A tyrosine sits in a loop of the target, a TetR-family transcriptional regulator from Actinoalloteichus, with a proline beside it and a mixture of charged and nonpolar residues on nearby helices. This surface is the site addressed by a helical minibinder of 65 residues.

Target sequence: MSTVKAGFRTRTRQAILEAAGTLLGERPYASMSEIAEAAEVGRSTLHRYFTDRTELIVAMSEDLLERLGRAVAEAELDHGTPREALRRLLHGYFDIGPRVMFIVNELHVDCNEAFYARMAATEGPVERMLERGRAAGDFDDALSTDWVRRMLWYLLSAAWDAVGEKAMSRHSAIESVIRTLEHGVLGRDA

Starting binder: SEKAELQRRLNYAEFMLDQIEKKYAEVEEAAAAGEDPEEDLKELKDQIELYKKRIEKLKEKIRAA

Here is the predicted structure of the unmutated complex.
Amino acid sequence: MSTVKAGFRTRTRQAILEAAGTLLGERPYASMSEIAEAAEVGRSTLHRYFTDRTELIVAMSEDLLERLGRAVAEAELDHGTPREALRRLLHGYFDIGPRVMFIVNELHVDCNEAFYARMAATEGPVERMLERGRAAGDFDDALSTDWVRRMLWYLLSAAWDAVGEKAMSRHSAIESVIRTLEHGVLGRDA
Amino acid sequence: SEKAELQRRLNYAEFMLDQIEKKYAEVEEAAAAGEDPEEDLKELKDQIELYKKRIEKLKEKIRAA
Repeated sequence: MSTVKAGFRTRTRQAILEAAGTLLGERPYASMSEIAEAAEVGRSTLHRYFTDRTELIVAMSEDLLERLGRAVAEAELDHGTPREALRRLLHGYFDIGPRVMFIVNELHVDCNEAFYARMAATEGPVERMLERGRAAGDFDDALSTDWVRRMLWYLLSAAWDAVGEKAMSRHSAIESVIRTLEHGVLGRDA
Repeated sequence: SEKAELQRRLNYAEFMLDQIEKKYAEVEEAAAAGEDPEEDLKELKDQIELYKKRIEKLKEKIRAA
């Protein structure tokens, strides 16, 4: 295989993953034919890369881990104030989109504990940043780190739902997440 | 609780099965209009069986919890 052919396959595979993530994040029951249509490839082309829907979802899960890791790394959680770090993180996570909830739901019904351990590993720096902010008084010490982490994901899910339902613009949705979380988690002297 | 979490997963799986069964019926009707969607029907049937197995496994876990 030439380098050009390998590059073409990589771009096509990524285009399918992007289209699938967008479509299944909004319509989780979309068929492989609908995914091929969204990716602007033929059904036979789609099957060359992913034999069935299960194989596609496995690949989407690996892509999600990469997106989660990148969002955490790009948030530079050890730089600046914990408030600034939290805002960068929230934007990074929000940009991944509702494909997060689709993958989580599929893994839940499949009881895939090994994948959950890998997702949890991406959150290590997040947990450390939240605890650092709590210990320093930047976040309310009456709120556990586990509680804040849970609320972060529920708020993101609500924002993705509101955007998908066209109840909010993307800008308004992420601003609402940030405002809600900051007013509920910042220390009393903020 | 563990039981409440398993029930949420079961609700999602049952929703998915219902939607996929509706999609199967739609494709089956379109096939009567002269197209050959055999591969699509096979995929949807495989998905129906997958979600039926997932539902049964979740029900067993709920009974054990």

Every structure and outcome described here is computed, and none is measured. Each variant is compared with the parent sequence, meaning the best design up to that point. Replacements always refer to the binder.

## Glu43Pro

Glu43Pro leaves the ranking about level. In the binder's second helix, Glu43 lies against target Met32, hydrogen-bonds to its backbone and forms a salt bridge with target Arg43. Proline keeps none of this, but binder Glu38 and Glu39 pick up hydrogen bonds nearby, which may compensate. The parent is retained.

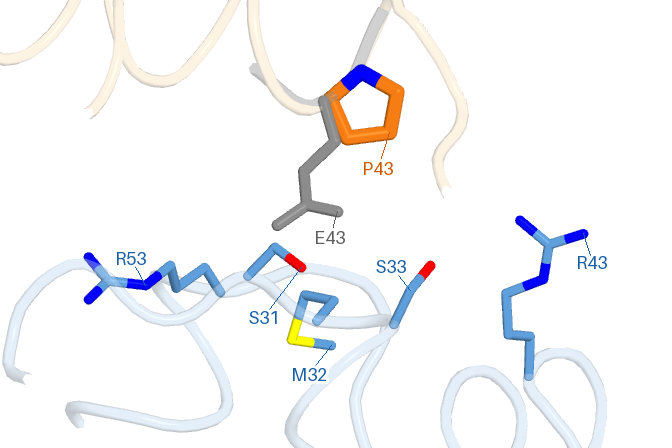
Glu43Pro near target Ser31, Met32, Ser33, Arg43 and Arg53, with the old side chain gray, the new one orange and target residues blue. These views use one predicted model apiece and draw its polar contacts as dashes; the text counts only contacts that most of the models share.

## Asn11Ala

The predicted effect of Asn11Ala is neutral. Neither side chain at this first-helix position makes lasting contact with the target, and asparagine stays.

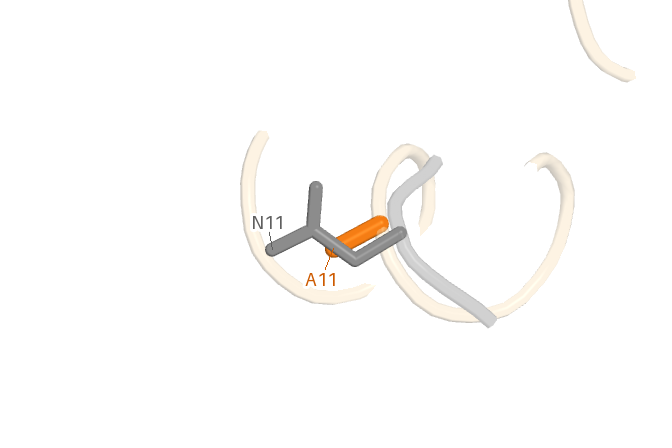
Asn11Ala, with no target residue close enough to be drawn.

## Glu5Lys/Glu39Ala/Arg54Leu

The variant Glu5Lys/Glu39Ala/Arg54Leu ranks lower and is set aside. Binder Glu5 and Glu39 only graze the target, whereas Arg54, in the second helix, forms salt bridges with target Glu106 and Asp110. Leucine preserves only the packing against target Val109, and binder Leu58 and Lys61 lose their contacts too. The missing charge is a plausible cause, though this variant cannot separate the replacements.

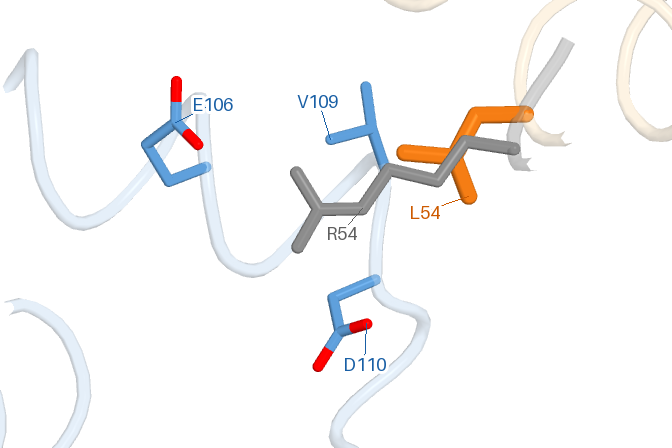
Arg54Leu with target Glu106, Val109 and Asp110.

## Phe15Thr

Phe15Thr is computed to be unfavorable. Phe15, in the first helix, rests against the loop tyrosine, target Tyr29, which the short threonine scarcely reaches. A broad nonpolar face seems to matter here, and the replacement is dropped.

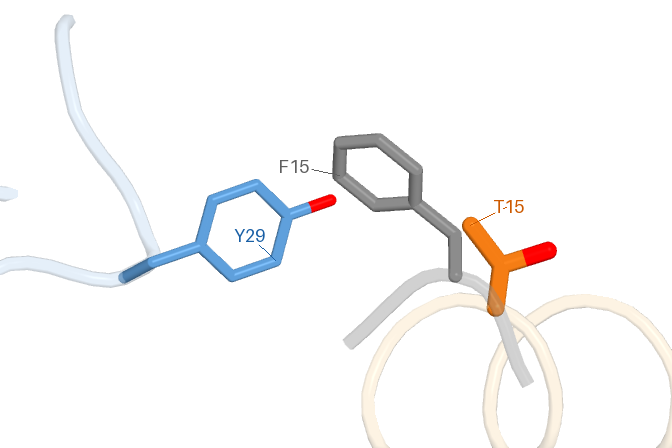
Phe15Thr with target Tyr29.

## Phe15Trp

Phe15Trp comes out ahead in the prediction and enters the parent sequence. The indole keeps the contact with target Tyr29 and extends to Pro28, although binder Tyr12 loses its hydrogen bond to target Glu106. Proline rings pair well with aromatic faces, and the order of threonine, phenylalanine and tryptophan suggests that wider coverage of this loop is rewarded.

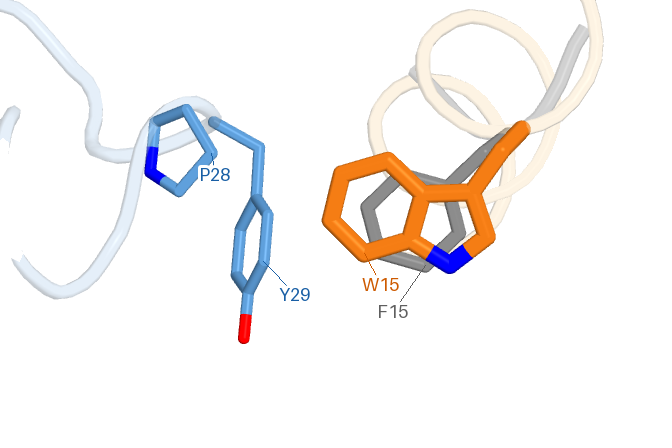
Phe15Trp with target Pro28 and Tyr29.

## Arg54Gln

With Arg54Gln, the predicted effect is negative. Glutamine still meets target Val109 but, being neutral, cannot form the salt bridges to Glu106 and Asp110. Binder Leu58 also leaves Val109. New contacts from binder Tyr12, Glu39 and Tyr51 apparently do not make up the difference, so arginine remains.

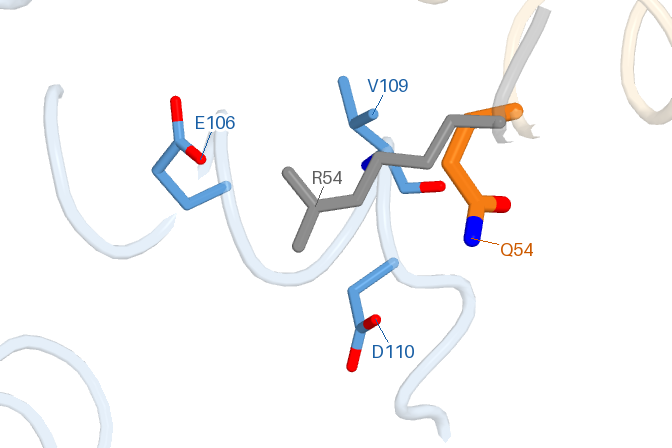
Arg54Gln with target Glu106, Val109 and Asp110.

## Arg54Leu

On its own, Arg54Leu ranks lower and is discarded. Leucine touches target Val109 without pairing with the acidic residues beside it. Binder Leu58 again loses Val109, and binder Arg9 loses a salt bridge to target Glu113. Since both polar and nonpolar substitutes fall short, the likely requirement is a positive charge with long reach.

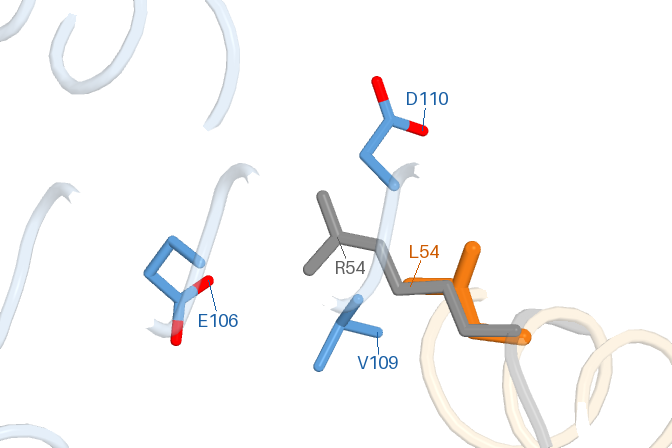
Arg54Leu beside target Glu106, Val109 and Asp110.

## Gln19Met

Gln19Met makes no appreciable difference to the ranking. Both side chains lie against target Tyr29 from the first helix, and the greater hydrophobicity of methionine brings no evident benefit. Glutamine is kept.

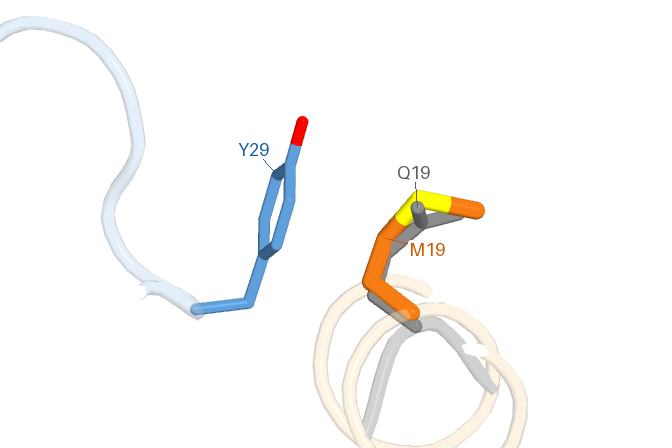
Gln19Met with target Tyr29.

## Ile20Phe

Ile20Phe is computed to be favorable and is carried forward. Isoleucine at this first-helix position only brushes target Tyr29, while phenylalanine packs against both Tyr29 and Arg53. An aromatic ring suits a tyrosine and a guanidinium group alike, which probably outweighs the loss of contact between binder Met16 and Tyr29.

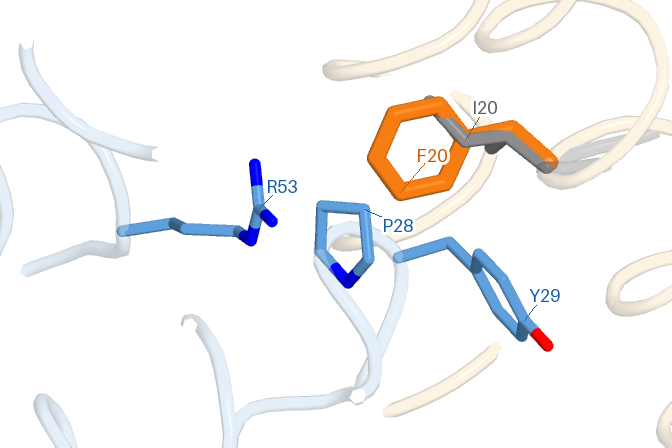
Ile20Phe with target Pro28, Tyr29 and Arg53.

## Lys23Arg

Lys23Arg comes out even in the prediction and is not adopted. Lys23, in the first helix, forms a salt bridge with target Glu34 but also lies near the like charge of target Arg27. Arginine makes no persistent contact here, so losing an attraction and a repulsion together may amount to little.

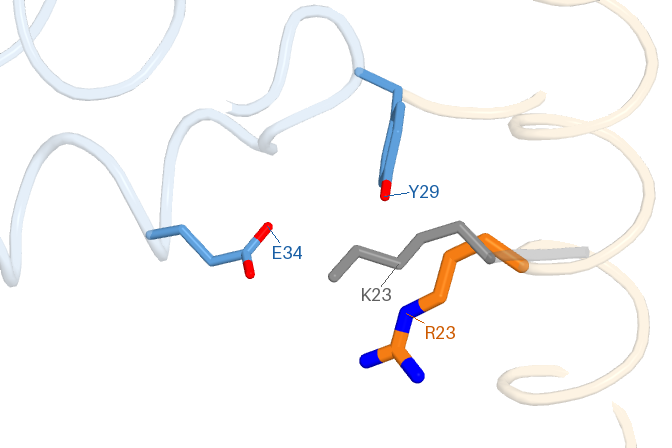
Lys23Arg with target Tyr29 and Glu34.

## Met16Lys/Gln19Leu/Asp40Gln

Met16Lys/Gln19Leu/Asp40Gln ranks far lower, and the parent stands. Binder position 16 trades packing on target Pro28 for a salt bridge with Glu106, while Leu19 stays against target Tyr29. In the second helix, Gln40 gives up the aspartate's hydrogen bond to target Ser33 and salt bridge to target Arg43.

Binder Trp15 also loses its hold on the loop, and Phe20 parts from target Arg53. The new polar contacts appear to be a poor exchange for this packing, but no single replacement can be blamed.

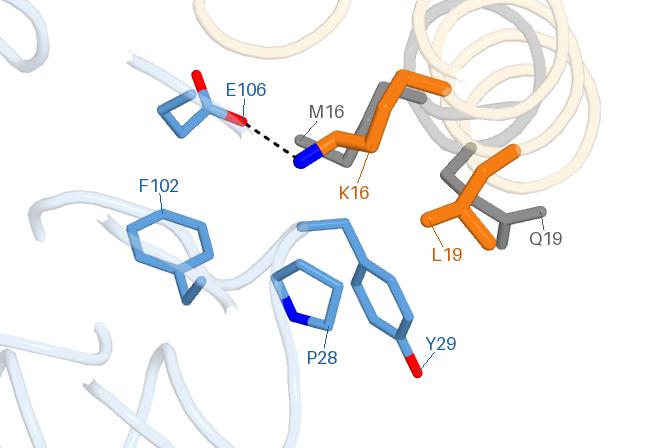
Met16Lys and Gln19Leu with target Pro28, Tyr29, Phe102 and Glu106.

## Lys23Arg/Val27Ala/Leu44Phe

For Lys23Arg/Val27Ala/Leu44Phe the predicted effect is positive, and all three replacements join the parent sequence. Arg23 now lies against target Tyr29 and hydrogen-bonds to its backbone, while keeping the lysine's salt bridge to Glu34 and its proximity to Arg27. In the second helix, Phe44 reaches target Ser31, where leucine had no stable contact. Binder position 27 stays off the interface, and binder Glu43 gains a salt bridge to target Arg53 as Gln47 loses a hydrogen bond to it.

Because Lys23Arg alone was neutral, its new contacts may depend on the accompanying replacements. The gain belongs to the set.

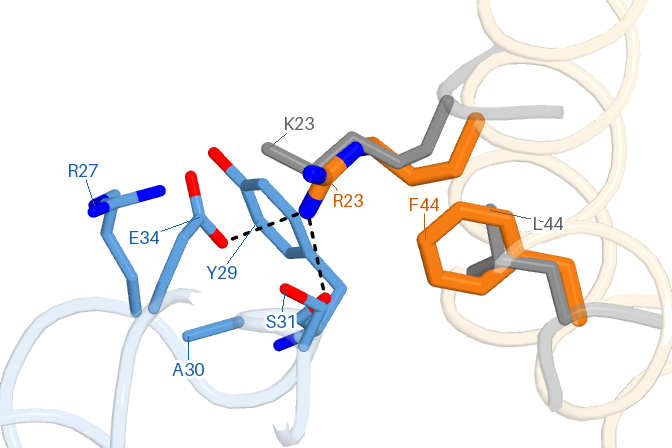
Lys23Arg and Leu44Phe with target Arg27, Tyr29, Ala30, Ser31 and Glu34.

## Lys22Glu

Lys22Glu ranks alongside the parent, which is retained. This first-helix position does not engage the target with either side chain, consistent with its tolerance of a charge reversal.

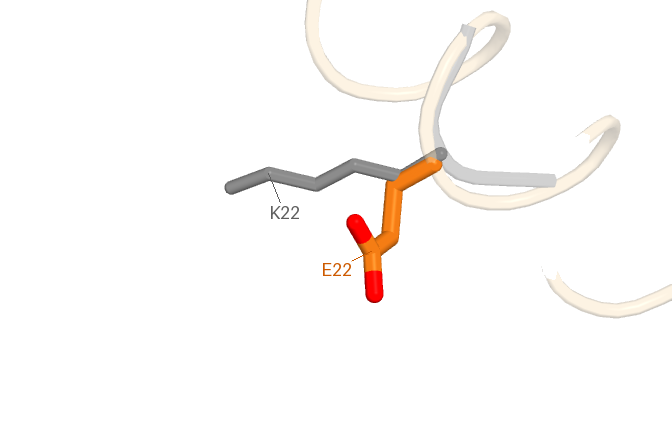
Lys22Glu, with no target residue near enough to be shown.

## Gln19Lys

Gln19Lys is computed to be neutral and is not kept. Like glutamine and methionine, lysine lies against target Tyr29. Their shared aliphatic stem may be all that this contact needs.

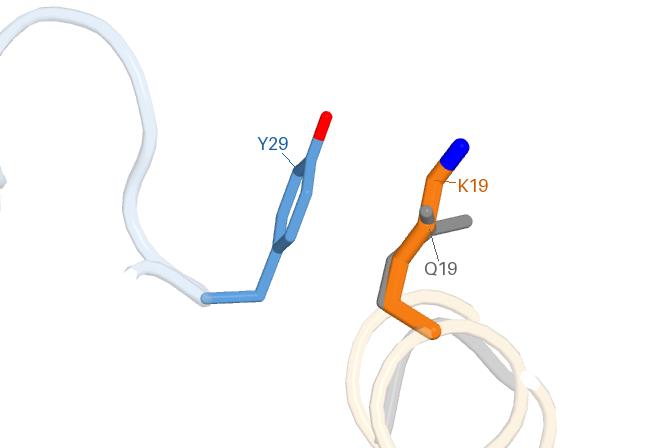
Gln19Lys with target Tyr29.

## Phe20Glu

Phe20Glu comes out behind in the prediction. Glutamate hardly reaches target Tyr29 and, despite its charge, forms no salt bridge with target Arg53. Binder Met16 regains Tyr29, apparently without making good the loss. As with isoleucine, the comparison points to the value of the ring, and Phe20 stays.

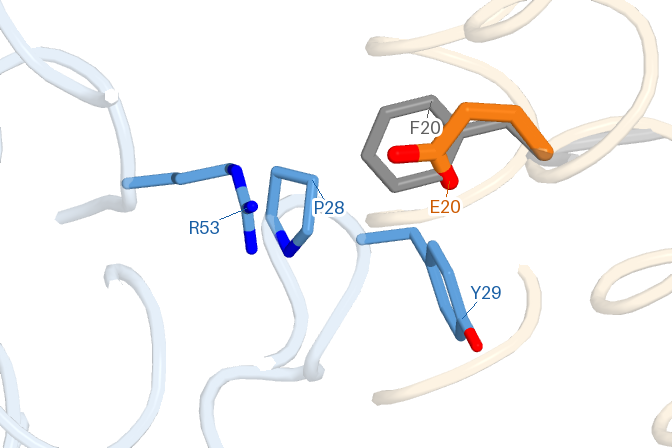
Phe20Glu with target Pro28, Tyr29 and Arg53.

## Glu5Ala

Glu5Ala has essentially no predicted effect. Near the start of the first helix, Glu5 makes only a glancing contact with target His108, which alanine lacks. The parent is unchanged.

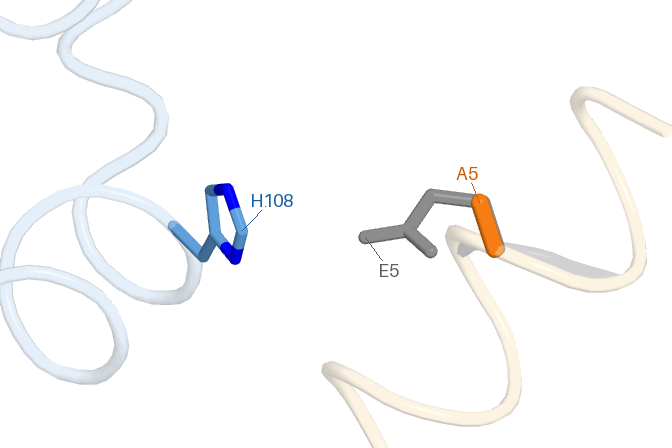
Glu5Ala with target His108.

## Ala13Met

The Ala13Met variant ranks lower and is not retained. Both side chains meet target Val109 from the first helix, but with methionine, binder Arg54 no longer packs on target Asp110, Leu58 leaves Val109, and Lys61 leaves Cys111. The extra bulk may push the second helix away, a cost that new polar contacts elsewhere do not seem to offset.

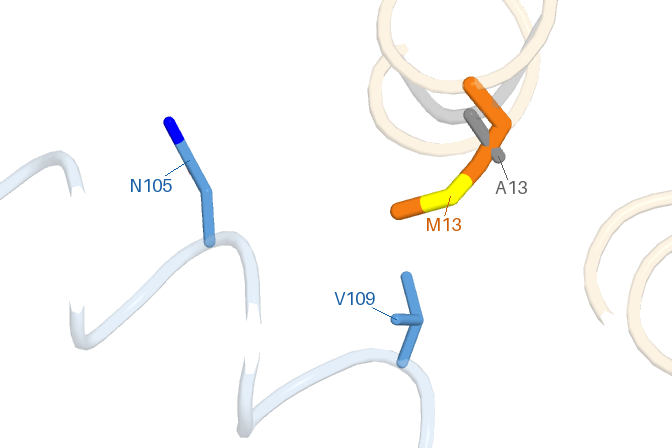
Ala13Met with target Asn105 and Val109.

## What the target wants

The best design carries Phe15Trp/Ile20Phe/Lys23Arg/Val27Ala/Leu44Phe. It ranks far higher than the starting binder, and its interface is predicted with confidence.

Final binder: SEKAELQRRLNYAEWMLDQFEKRYAEAEEAAAAGEDPEEDLKEFKDQIELYKKRIEKLKEKIRAA

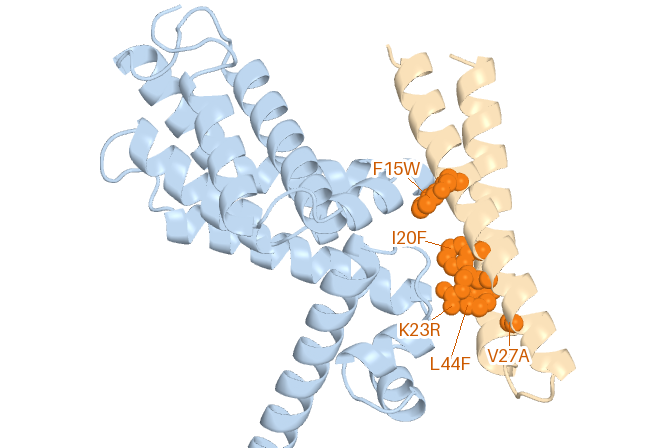
The whole final complex, with the target pale blue, the binder pale orange and side chains that differ from the start as orange spheres.

The predictions favor large aromatic side chains around the target's Pro28 and Tyr29: tryptophan at binder position 15, and phenylalanine at 20, where it also reaches target Arg53. Binder Met16 adds packing on Pro28, while position 19 accepts several long side chains. Arg23 and Phe44 extend the coverage of this loop, though they are favored only as a set with Ala27.

Along the target helix bearing Val109, the predictions favor arginine at binder position 54 to pair with Glu106 and Asp110, and a small residue at 13, with Tyr12 and Leu58 packing alongside. Binder Glu39, Asp40 and Glu43 face target Arg43 and Arg53, but their individual value is not established. Binder positions 5, 11 and 22 tolerate the single replacements tried.

The changes to avoid, on this computed evidence, are removing the rings at binder positions 15 and 20, neutralizing 54, adding bulk at 13, and combining Met16Lys/Gln19Leu/Asp40Gln.